The target was an RHS repeat domain-containing protein from Rosenbergiella epipactidis.

Target sequence: RYRSASNELNHFEYDAVGQLTTTRNGQGEVITREWDSRGRMIGLRNPNQQRYQFIWGADSQLIAQVGLDGVTTRHYYDAAGRARAQTFAHDH

Starting nanobody, numbered sequentially along the chain: DVQLVESGGGLVQPGGSLRLSCAYSGSTFFISSVDWYRQAPGKERELVAGITRDLIYLADSTNYADSVKGRFTISRDSAKNTVYLQMNSLKPEDTAVYYCNARTRLFRLRYDYWGQGTQVTVSS

Co-folded model of the target and the binder:
């Protein structure tokens, strides 16, 4: 926890291994985060109550995030490692 | 992916005001910054104003080109997925096509998106 020069307060919480699990700013906005045993983020809740799940490949490349309503963004990598994203509407 | 739609441009007299909107849709939470650029005929595209959100501190910061400080204000309405550029005390020198640019940051991933632009003309 610290106080900014603008009198804003930021609050941080961490898990047992020091990974950031909660951020709250001086305006009461909150982000929460979940981590797997390898230290990769697998979940996030934003201040607007939207939740995302993150799906990681075996090489620790991000392959997708999935929102609460099932909207999925997938990430595709070319041979040079450049990424592009494609968002899919809710599955049937 | 992210789509951007600019609006609010038009013709205005010197000293007048306009408010530009940049509405973004798609995978929008991970947008870390939205910037306004402008390009006048025969000139290079230049940064006008930007707004950046730090997802660790949940704080917005803004920046402005010196030529617009005190006259232009950038703001964000996260509930509407829209960034505004309020332009006051407009001068003929502000005549340009204005573009919004959104950048995402998601772990190591970086994506960059541009709108089609909206014309602002300041003339008597």
């Amino acid at each position: 926890r610290y106080r900014s020069a603008s009198n804003e307060l930021n609050h941080f919480e961490y898990d047992a291994v020091g990974q950031l699990t909660t951020t709250r700013n001086g305006q009461g906005e909150v982000i929460t985060r979940e981590w797997d045993s390898r230290g990769r983020m697998i979940g996030l809740r934003n201040p607007n109550q939207q939740r995302y799940q993150f799906i990681w490949g075996a090489d620790s490349q991000l392959i997708a995030q999935v929102g609460l309503d099932g909207v999925t963004t997938r990430h595709y990598y070319d041979a040079a490692g450049r990424a592009r994203a494609q968002t899919f509407a809710h599955d049937h | 992916d992210v789509q951007l739609v600019e609006s609010g441009g038009g013709l205005v007299q010197p000293g007048g005001s306009l408010r530009l909107s940049c509405a973004y849709s798609g995978s929008t939470f991970f947008i870390s910054s939205v910037d306004w650029y402008r390009q006048a005929p025969g000139k290079e595209r230049e940064l006008v104003a930007g707004i950046t959100r730090d997802l660790i501190y949940l704080a917005d910061s803004t920046n402005y080109a010196d030529s617009v400080k005190g006259r232009f204000t950038i703001s964000r309405d996260s509930a509407k997925n829209t960034v505004y550029l309020q332009m006051n005390s407009l001068k003929p020198e502000d005549t340009a096509v204005y573009y919004c640019n959104a950048r995402t940051r998601l772990f190591r991933l970086r994506y960059d998106y541009w709108g089609q632009g909206t014309q602002v003309t300041v003339s008597s």

All structures and binding effects described here were predicted by computation, not measured in experiments.

## Mutant 1

Changing the nanobody's Ile56 to Leu in CDR2 and Leu109 to Val in CDR3 had a negative predicted effect, and no reliable pose emerged. Ile56 had hydrogen-bonded through its backbone to the target's Thr23, while Leu109 had packed against target Leu62, His75 and Tyr77. The shorter valine may not have spanned that surface.

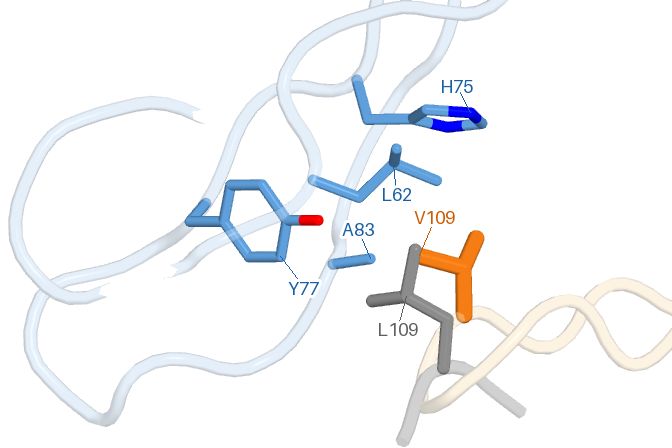
Leu109 to Val beside target Leu62, His75 and Tyr77, with the old side chain gray, the new one orange and target residues blue. Throughout, dashed lines are the polar contacts of just the one model drawn; a bond that most other predictions lack is treated as absent in the text.

## Mutant 2

With Phe29 to Asp and Phe30 to Val in CDR1, plus Phe107 to Leu in CDR3, the mutant scored far below the starting design. Its placement was uncertain. Phe29 had covered target Leu44, Asn46 and Tyr52; Phe30, target Tyr52, Phe54 and Gln65; and Phe107, target Met41, Phe54, Trp56 and Leu62. Removing these rings together probably cost much nonpolar packing.

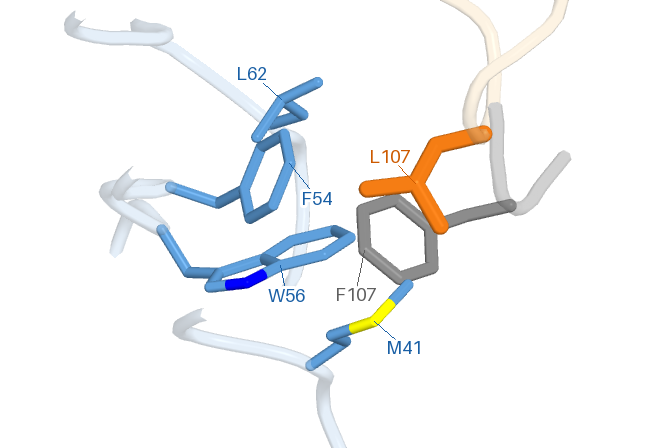
Phe107 to Leu near target Met41, Phe54, Trp56 and Leu62.

## Mutant 3

Ser27 to Arg in CDR1, Phe107 to Thr and Leu109 to Ile had a strongly negative predicted effect. Ser27 had only grazed target Gln65, Thr73 and Thr87. No dependable pose was available, but small, polar threonine seemed a poor substitute for a ring in the hydrophobic patch around target Trp56.

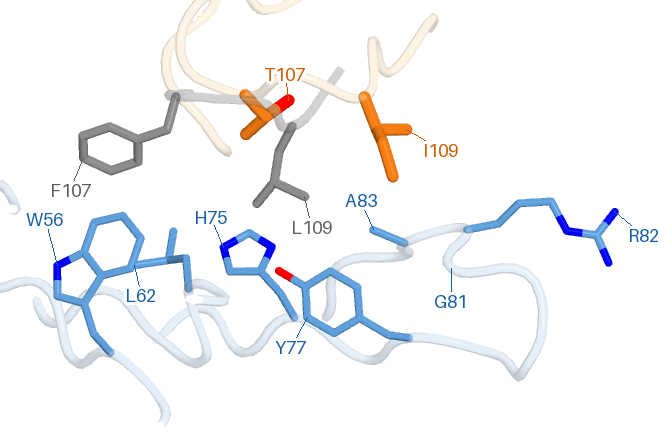
Phe107 to Thr and Leu109 to Ile, overlaid on the earlier pose, near target Trp56, Leu62, His75 and Tyr77.

## Mutant 4

After Ile56 to Leu, Leu58 to Arg and Phe107 to Ile, the modelled interface deteriorated sharply and could not be resolved. Leu58, in CDR2, had lain across target Thr23, Asn25, Glu29, Val30 and Ile31, with a backbone hydrogen bond to Asn25. Arginine put a charge on that partly nonpolar surface, and the ring at 107 was also gone; either could have mattered.

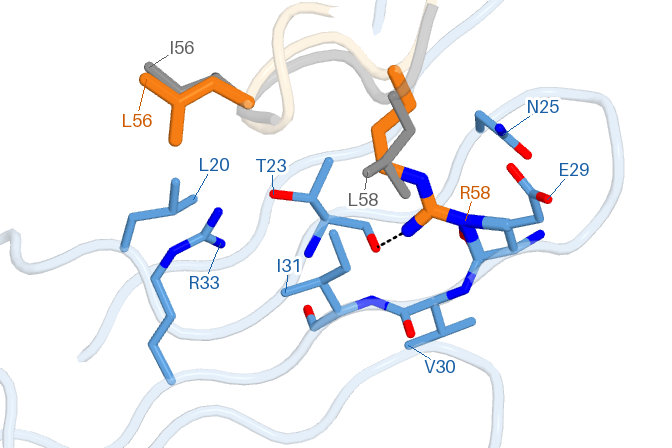
Leu58 to Arg and Ile56 to Leu near target Thr23, Asn25, Glu29 and Ile31.

## Mutant 5

The mutant carrying Phe29 to Ser and Leu109 to His scored below the starting design, with no trustworthy pose. Serine removed the ring that had met target Leu44, Asn46 and Tyr52, and histidine placed a polar ring where leucine had met target Leu62, His75 and Tyr77. This pairing could not separate their effects.

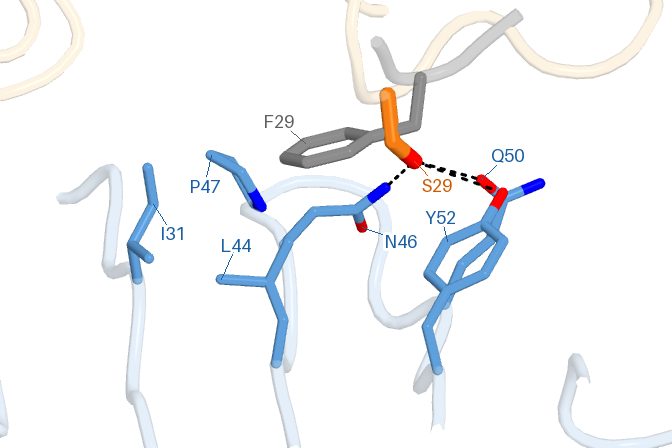
Phe29 to Ser near target Leu44, Asn46 and Tyr52.

## Mutant 6

For Leu55 to Tyr in CDR2 with Phe107 to Tyr, the predicted effect was strongly negative and the binding geometry unclear. Leu55 had rested on target Ile31 and made a backbone hydrogen bond to target Arg33. Tyrosine may have been too bulky there, or its hydroxyl may have suited the nonpolar surroundings of position 107 poorly.

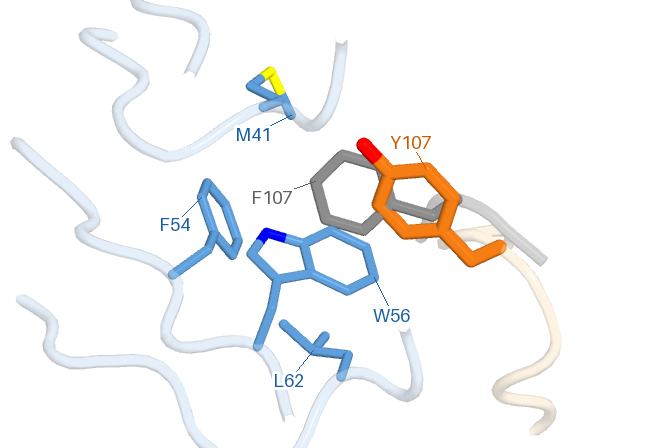
Phe107 to Tyr near target Met41, Phe54, Trp56 and Leu62.

## Mutant 7

Leu55 to Tyr, Leu58 to Trp and Leu109 to Ser together scored far below the starting design. No convincing complex was predicted. Large rings replaced the leucines that had shared target Ile31, possibly crowding it, while serine offered little to pack against target Leu62 and Tyr77.

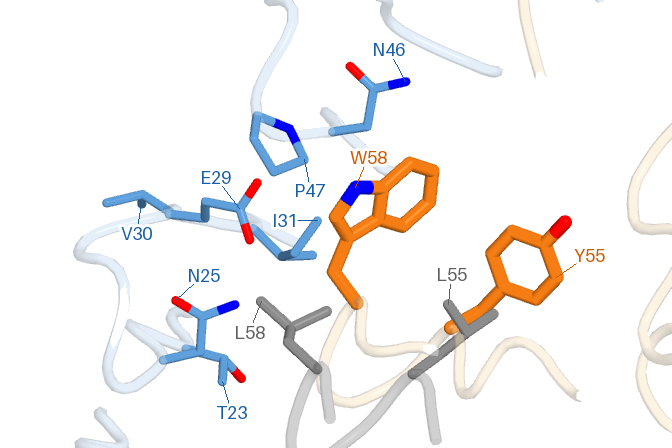
Leu58 to Trp and Leu55 to Tyr near target Asn25, Glu29 and Ile31.

## Mutant 8

With Arg53 to Lys and Tyr57 to Ile, both in CDR2, the modelled interface improved, and this mutant became the current lead. Tyr57 had packed on target Phe12. Isoleucine kept that contact, reached target Asn10 and formed a backbone hydrogen bond to target Asn25, perhaps because a smaller side chain let the loop settle differently.

Lys53 made no lasting contact, so the salt bridge from Arg53 to target Glu29 appeared dispensable. Also lost were the backbone hydrogen bond from framework Asp1 to target Thr87, Leu55's packing on target Ile31 and Leu58's on target Thr23.

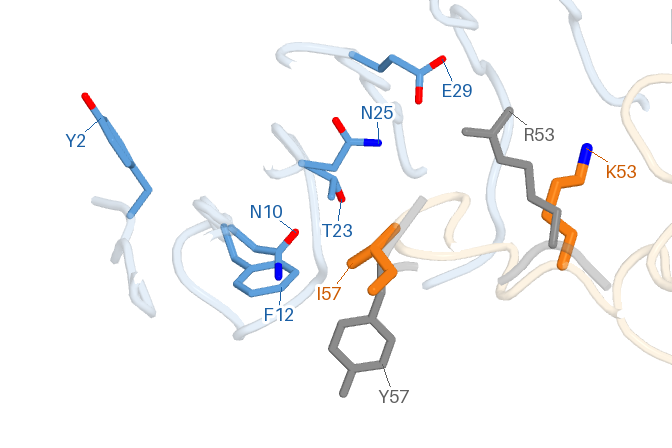
Tyr57 to Ile and Arg53 to Lys near target Asn10, Phe12, Asn25 and Glu29.

## Mutant 9

Phe29 to Trp with Phe107 to Tyr scored far below the current lead, leaving the pose undetermined. Both changes kept an aromatic side chain but enlarged it, one beside target Tyr52 and the other beside target Phe54 and Trp56. Together with mutant 6, this suggested that aromatic character alone might not suffice at 107.

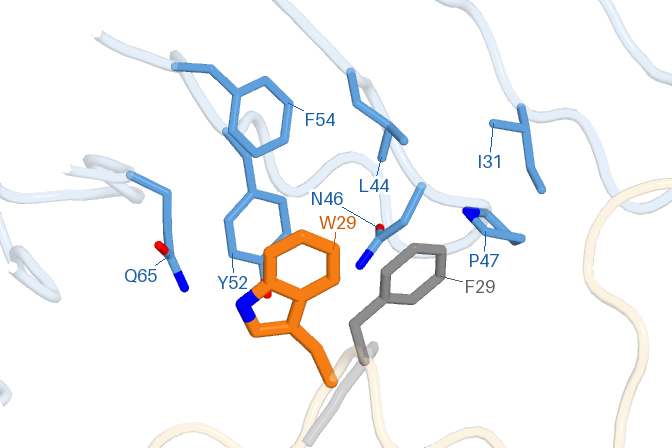
Phe29 to Trp, overlaid on the earlier pose, near target Leu44, Asn46 and Tyr52.

## Mutant 10

Combining Phe29 to Arg with Leu109 to Gly made the modelled interface deteriorate severely, with no credible placement. Arginine brought a charge to the site by target Leu44 and Tyr52. Glycine removed the side chain that had lain on target Leu62, His75 and Tyr77, and may also have loosened CDR3.

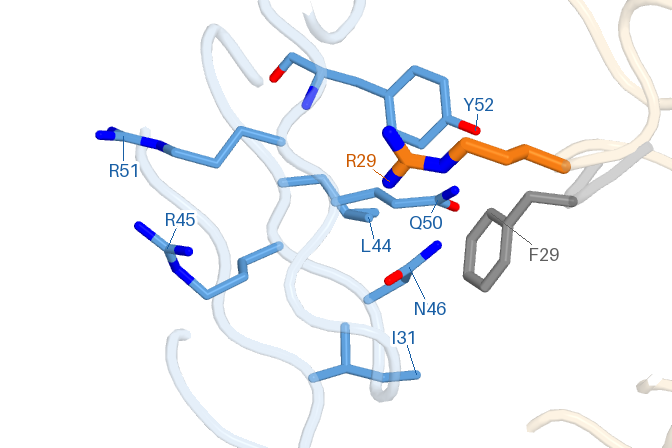
Phe29 to Arg, overlaid on the earlier pose, near target Leu44, Asn46 and Tyr52.

## Mutant 11

The predicted effect of Leu109 to Ile and Tyr111 to Asp was strongly negative, and the pose was unreliable. Tyr111, in CDR3, had packed on target His75, Ala83, Arg84 and Ala85, hydrogen-bonding to His75 and the Arg84 backbone. Aspartate probably lacked the reach and flat surface to do the same, and isoleucine's earlier branching may have disturbed the adjacent packing.

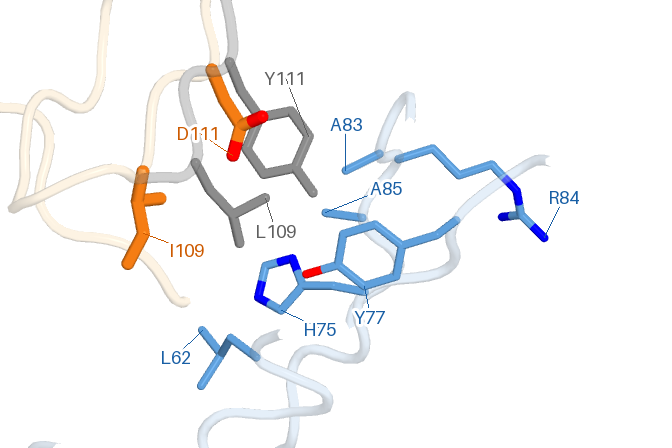
Leu109 to Ile and Tyr111 to Asp, overlaid on the earlier pose, near target His75, Tyr77, Ala83 and Arg84.

## Mutant 12

Phe107 to Leu and Leu109 to Met gave a mutant that scored far below the current lead and could not be placed with confidence. The original residues had shared target Leu62, with Phe107 extending to target Phe54 and Trp56. Both replacements were hydrophobic, so this surface seemed to require a particular shape as well.

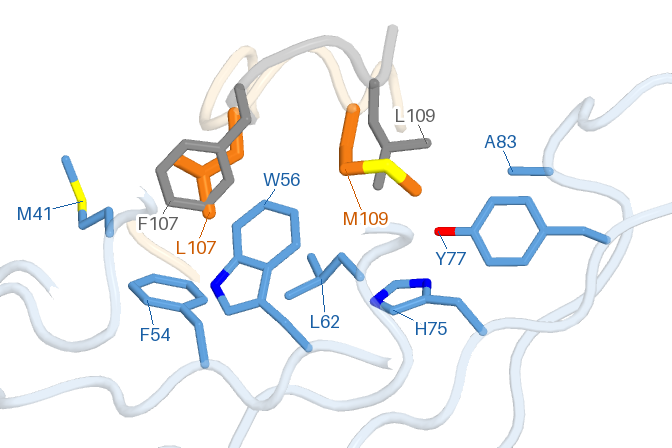
Phe107 to Leu and Leu109 to Met near target Phe54, Trp56, Leu62 and Tyr77.

## Mutant 13

Phe29 to Ser and Leu55 to Ala had a positive predicted effect, and both were carried forward in the current lead. Ser29 gave up the ring's packing on target Leu44 and Asn46 but hydrogen-bonded to target Tyr52 while staying against it. Phe30 gained packing on target Leu44 and Gln65, and Ser27 a hydrogen bond to target Thr87.

Leu55 had by then only brushed target Ile31 and Arg33, and alanine still brushed Arg33. The smaller side chains may have let CDR1 seat more closely. In hindsight, His109 was the likelier liability in mutant 5, although the backgrounds differed.

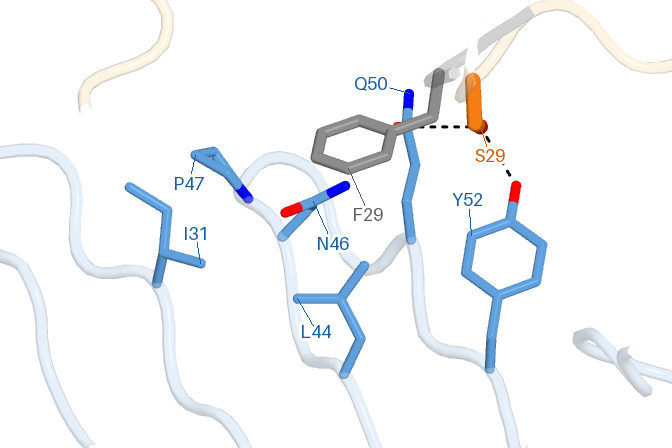
Phe29 to Ser near target Leu44, Asn46 and Tyr52.

## Mutant 14

With Ile57 to Arg, Phe107 to Val and Leu109 to Ile, the modelled interface deteriorated greatly and had no well-defined pose. A long, charged residue replaced the isoleucine on target Asn10 and Phe12, while both CDR3 contacts with target Leu62 were altered. Disturbing both loops probably left too little to hold the orientation.

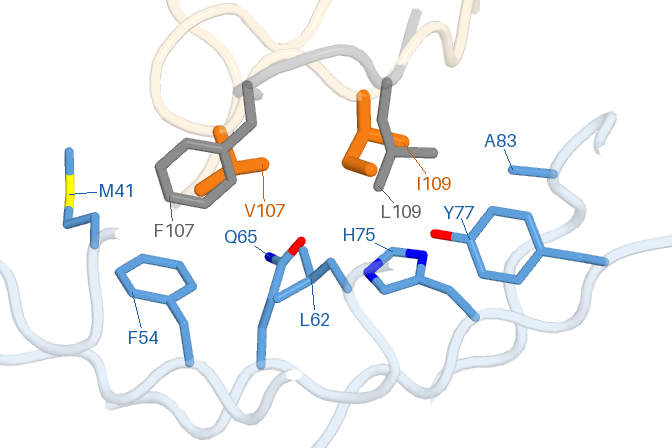
Phe107 to Val and Leu109 to Ile near target Phe54, Leu62, His75 and Tyr77.

## Mutant 15

Lys53 to Arg with Leu106 to Ile in CDR3 scored about level with the current lead, which was kept. Neither residue at 53 held a steady target contact. Ile106 retained leucine's packing on target Phe54 and Leu62 and added target Gln65, suggesting that either aliphatic shape fitted there.

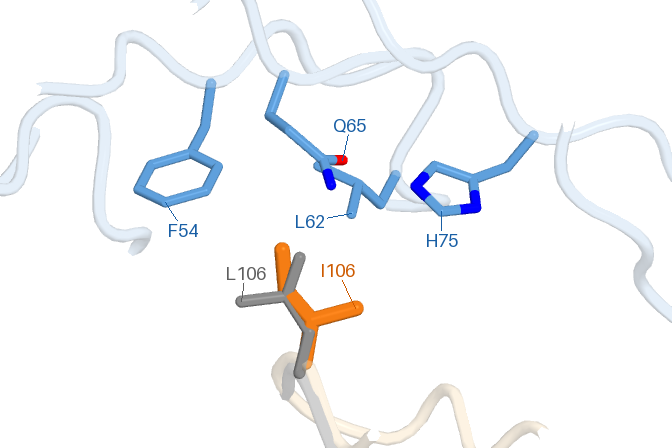
Leu106 to Ile near target Phe54, Leu62 and Gln65.

## Mutant 16

For Ser29 to Phe, Ile56 to Thr and Ile57 to Tyr, the predicted effect was negative. Phe29 covered target Ile31, Leu44, Asn46 and Tyr52, but the hydrogen bond to Tyr52 disappeared, as did Phe30's packing on target Leu44 and Gln65.

Ile56 had packed on target Phe12 and Leu20, with a backbone hydrogen bond to target Arg33; threonine only skimmed target Phe12 and Thr23. Tyr57 lost isoleucine's contacts and merely grazed target Ile31. The extra packing at 29 apparently did not offset these losses.

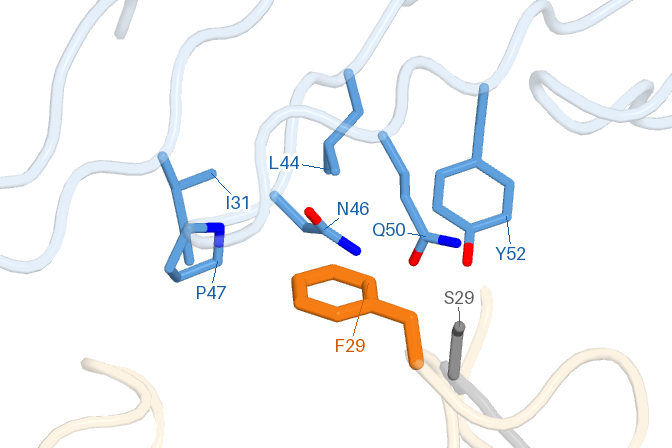
Ser29 to Phe near target Ile31, Leu44, Asn46 and Tyr52.

## Mutant 17

The mutant with Ser29 to Asp, Leu109 to Val and Tyr111 to Lys scored far below the current lead, and its position was unresolved. Aspartate put a charge beside target Tyr52, and valine shortened the side chain facing target Leu62. Lysine probably could not reproduce tyrosine's packing and hydrogen bonds at target His75 and Arg84.

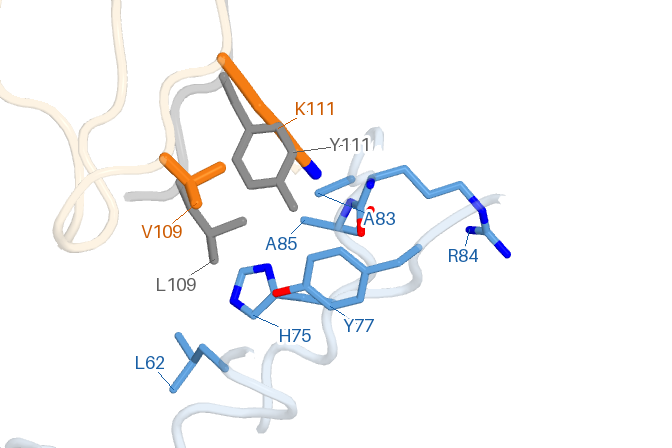
Tyr111 to Lys and Leu109 to Val, overlaid on the earlier pose, near target Leu62, His75, Tyr77 and Arg84.

## Mutant 18

After Lys53 to Arg, Ile56 to Asp and Thr104 to Val in CDR3, the modelled interface improved, making this mutant the current lead. Asp56 lost isoleucine's packing on target Phe12, kept target Leu20 and the backbone hydrogen bond to target Arg33, and added another to target Thr23. Its negative charge may have suited the nearby Arg33, although no salt bridge was seen. Positions 53 and 104 had no stable target contact before or after, so any contribution from them was unexplained.

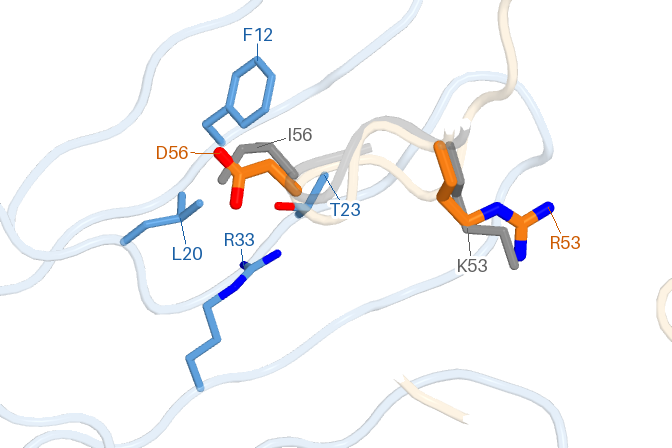
Ile56 to Asp and Lys53 to Arg near target Phe12, Leu20, Thr23 and Arg33.

## Mutant 19

Ser27 to Asn, Ser29 to Val and Tyr111 to Phe had a strongly negative predicted effect. Position 27 remained peripheral. Val29 packed on target Leu44, Asn46 and Tyr52 but could not hydrogen-bond as serine had. Lacking the hydroxyl, Phe111 kept only its packing on target His75, losing the hydrogen bonds and the contacts with target Ala83 to Ala85.

Elsewhere, Ala55 and Leu58 gained backbone hydrogen bonds to target Arg33 and Asn25, respectively, and Leu58 packed on Asn25. However, Asp56 lost its bond to Arg33, Phe30 left target Leu44 and Ile57 left target Asn10. The missing hydroxyls at 29 and 111 were plausible causes of the decline.

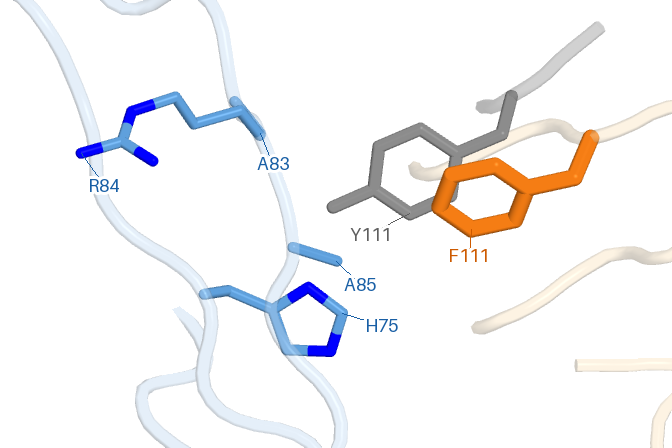
Tyr111 to Phe near target His75, Ala83, Arg84 and Ala85.

## Final design

Mutant 18 was the best overall, scoring far above the starting design with a confidently predicted interface. Its net changes were Phe29 to Ser, Leu55 to Ala, Ile56 to Asp, Tyr57 to Ile and Thr104 to Val.

Final sequence: DVQLVESGGGLVQPGGSLRLSCAYSGSTSFISSVDWYRQAPGKERELVAGITRDADILADSTNYADSVKGRFTISRDSAKNTVYLQMNSLKPEDTAVYYCNARVRLFRLRYDYWGQGTQVTVSS

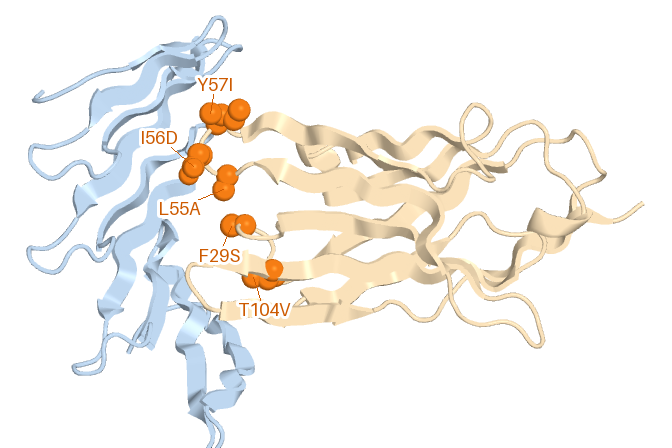
The final complex, with the target pale blue, the binder pale orange and side chains that differ from the start as orange spheres.

## What the predictions favored

In CDR3, the predictions favored Phe107 on target Met41, Phe54, Trp56 and Leu62; Leu109 on target Leu62, His75 and Tyr77; and Tyr111, with its hydroxyl, at target His75 and Arg84. Every mutant altering these positions scored lower, even with conservative replacements, though no change was tested alone. Position 106 accepted leucine or isoleucine.

In CDR1, they favored a small hydrogen-bonding serine at 29 against target Tyr52, with Phe30 covering target Leu44, Tyr52, Phe54 and Gln65. In CDR2, they favored Asp56 and a compact, hydrophobic Ile57, with backbone hydrogen bonds to target Thr23, Asn25 and Arg33, and Leu58 on target Ile31, Asn46 and Pro47. Alanine sufficed at 55, and no salt bridge was needed from 53. The patterns to avoid were reshaping the CDR3 residues at 107, 109 and 111, adding bulk at 55, 57 or 58, and placing a charge at 29.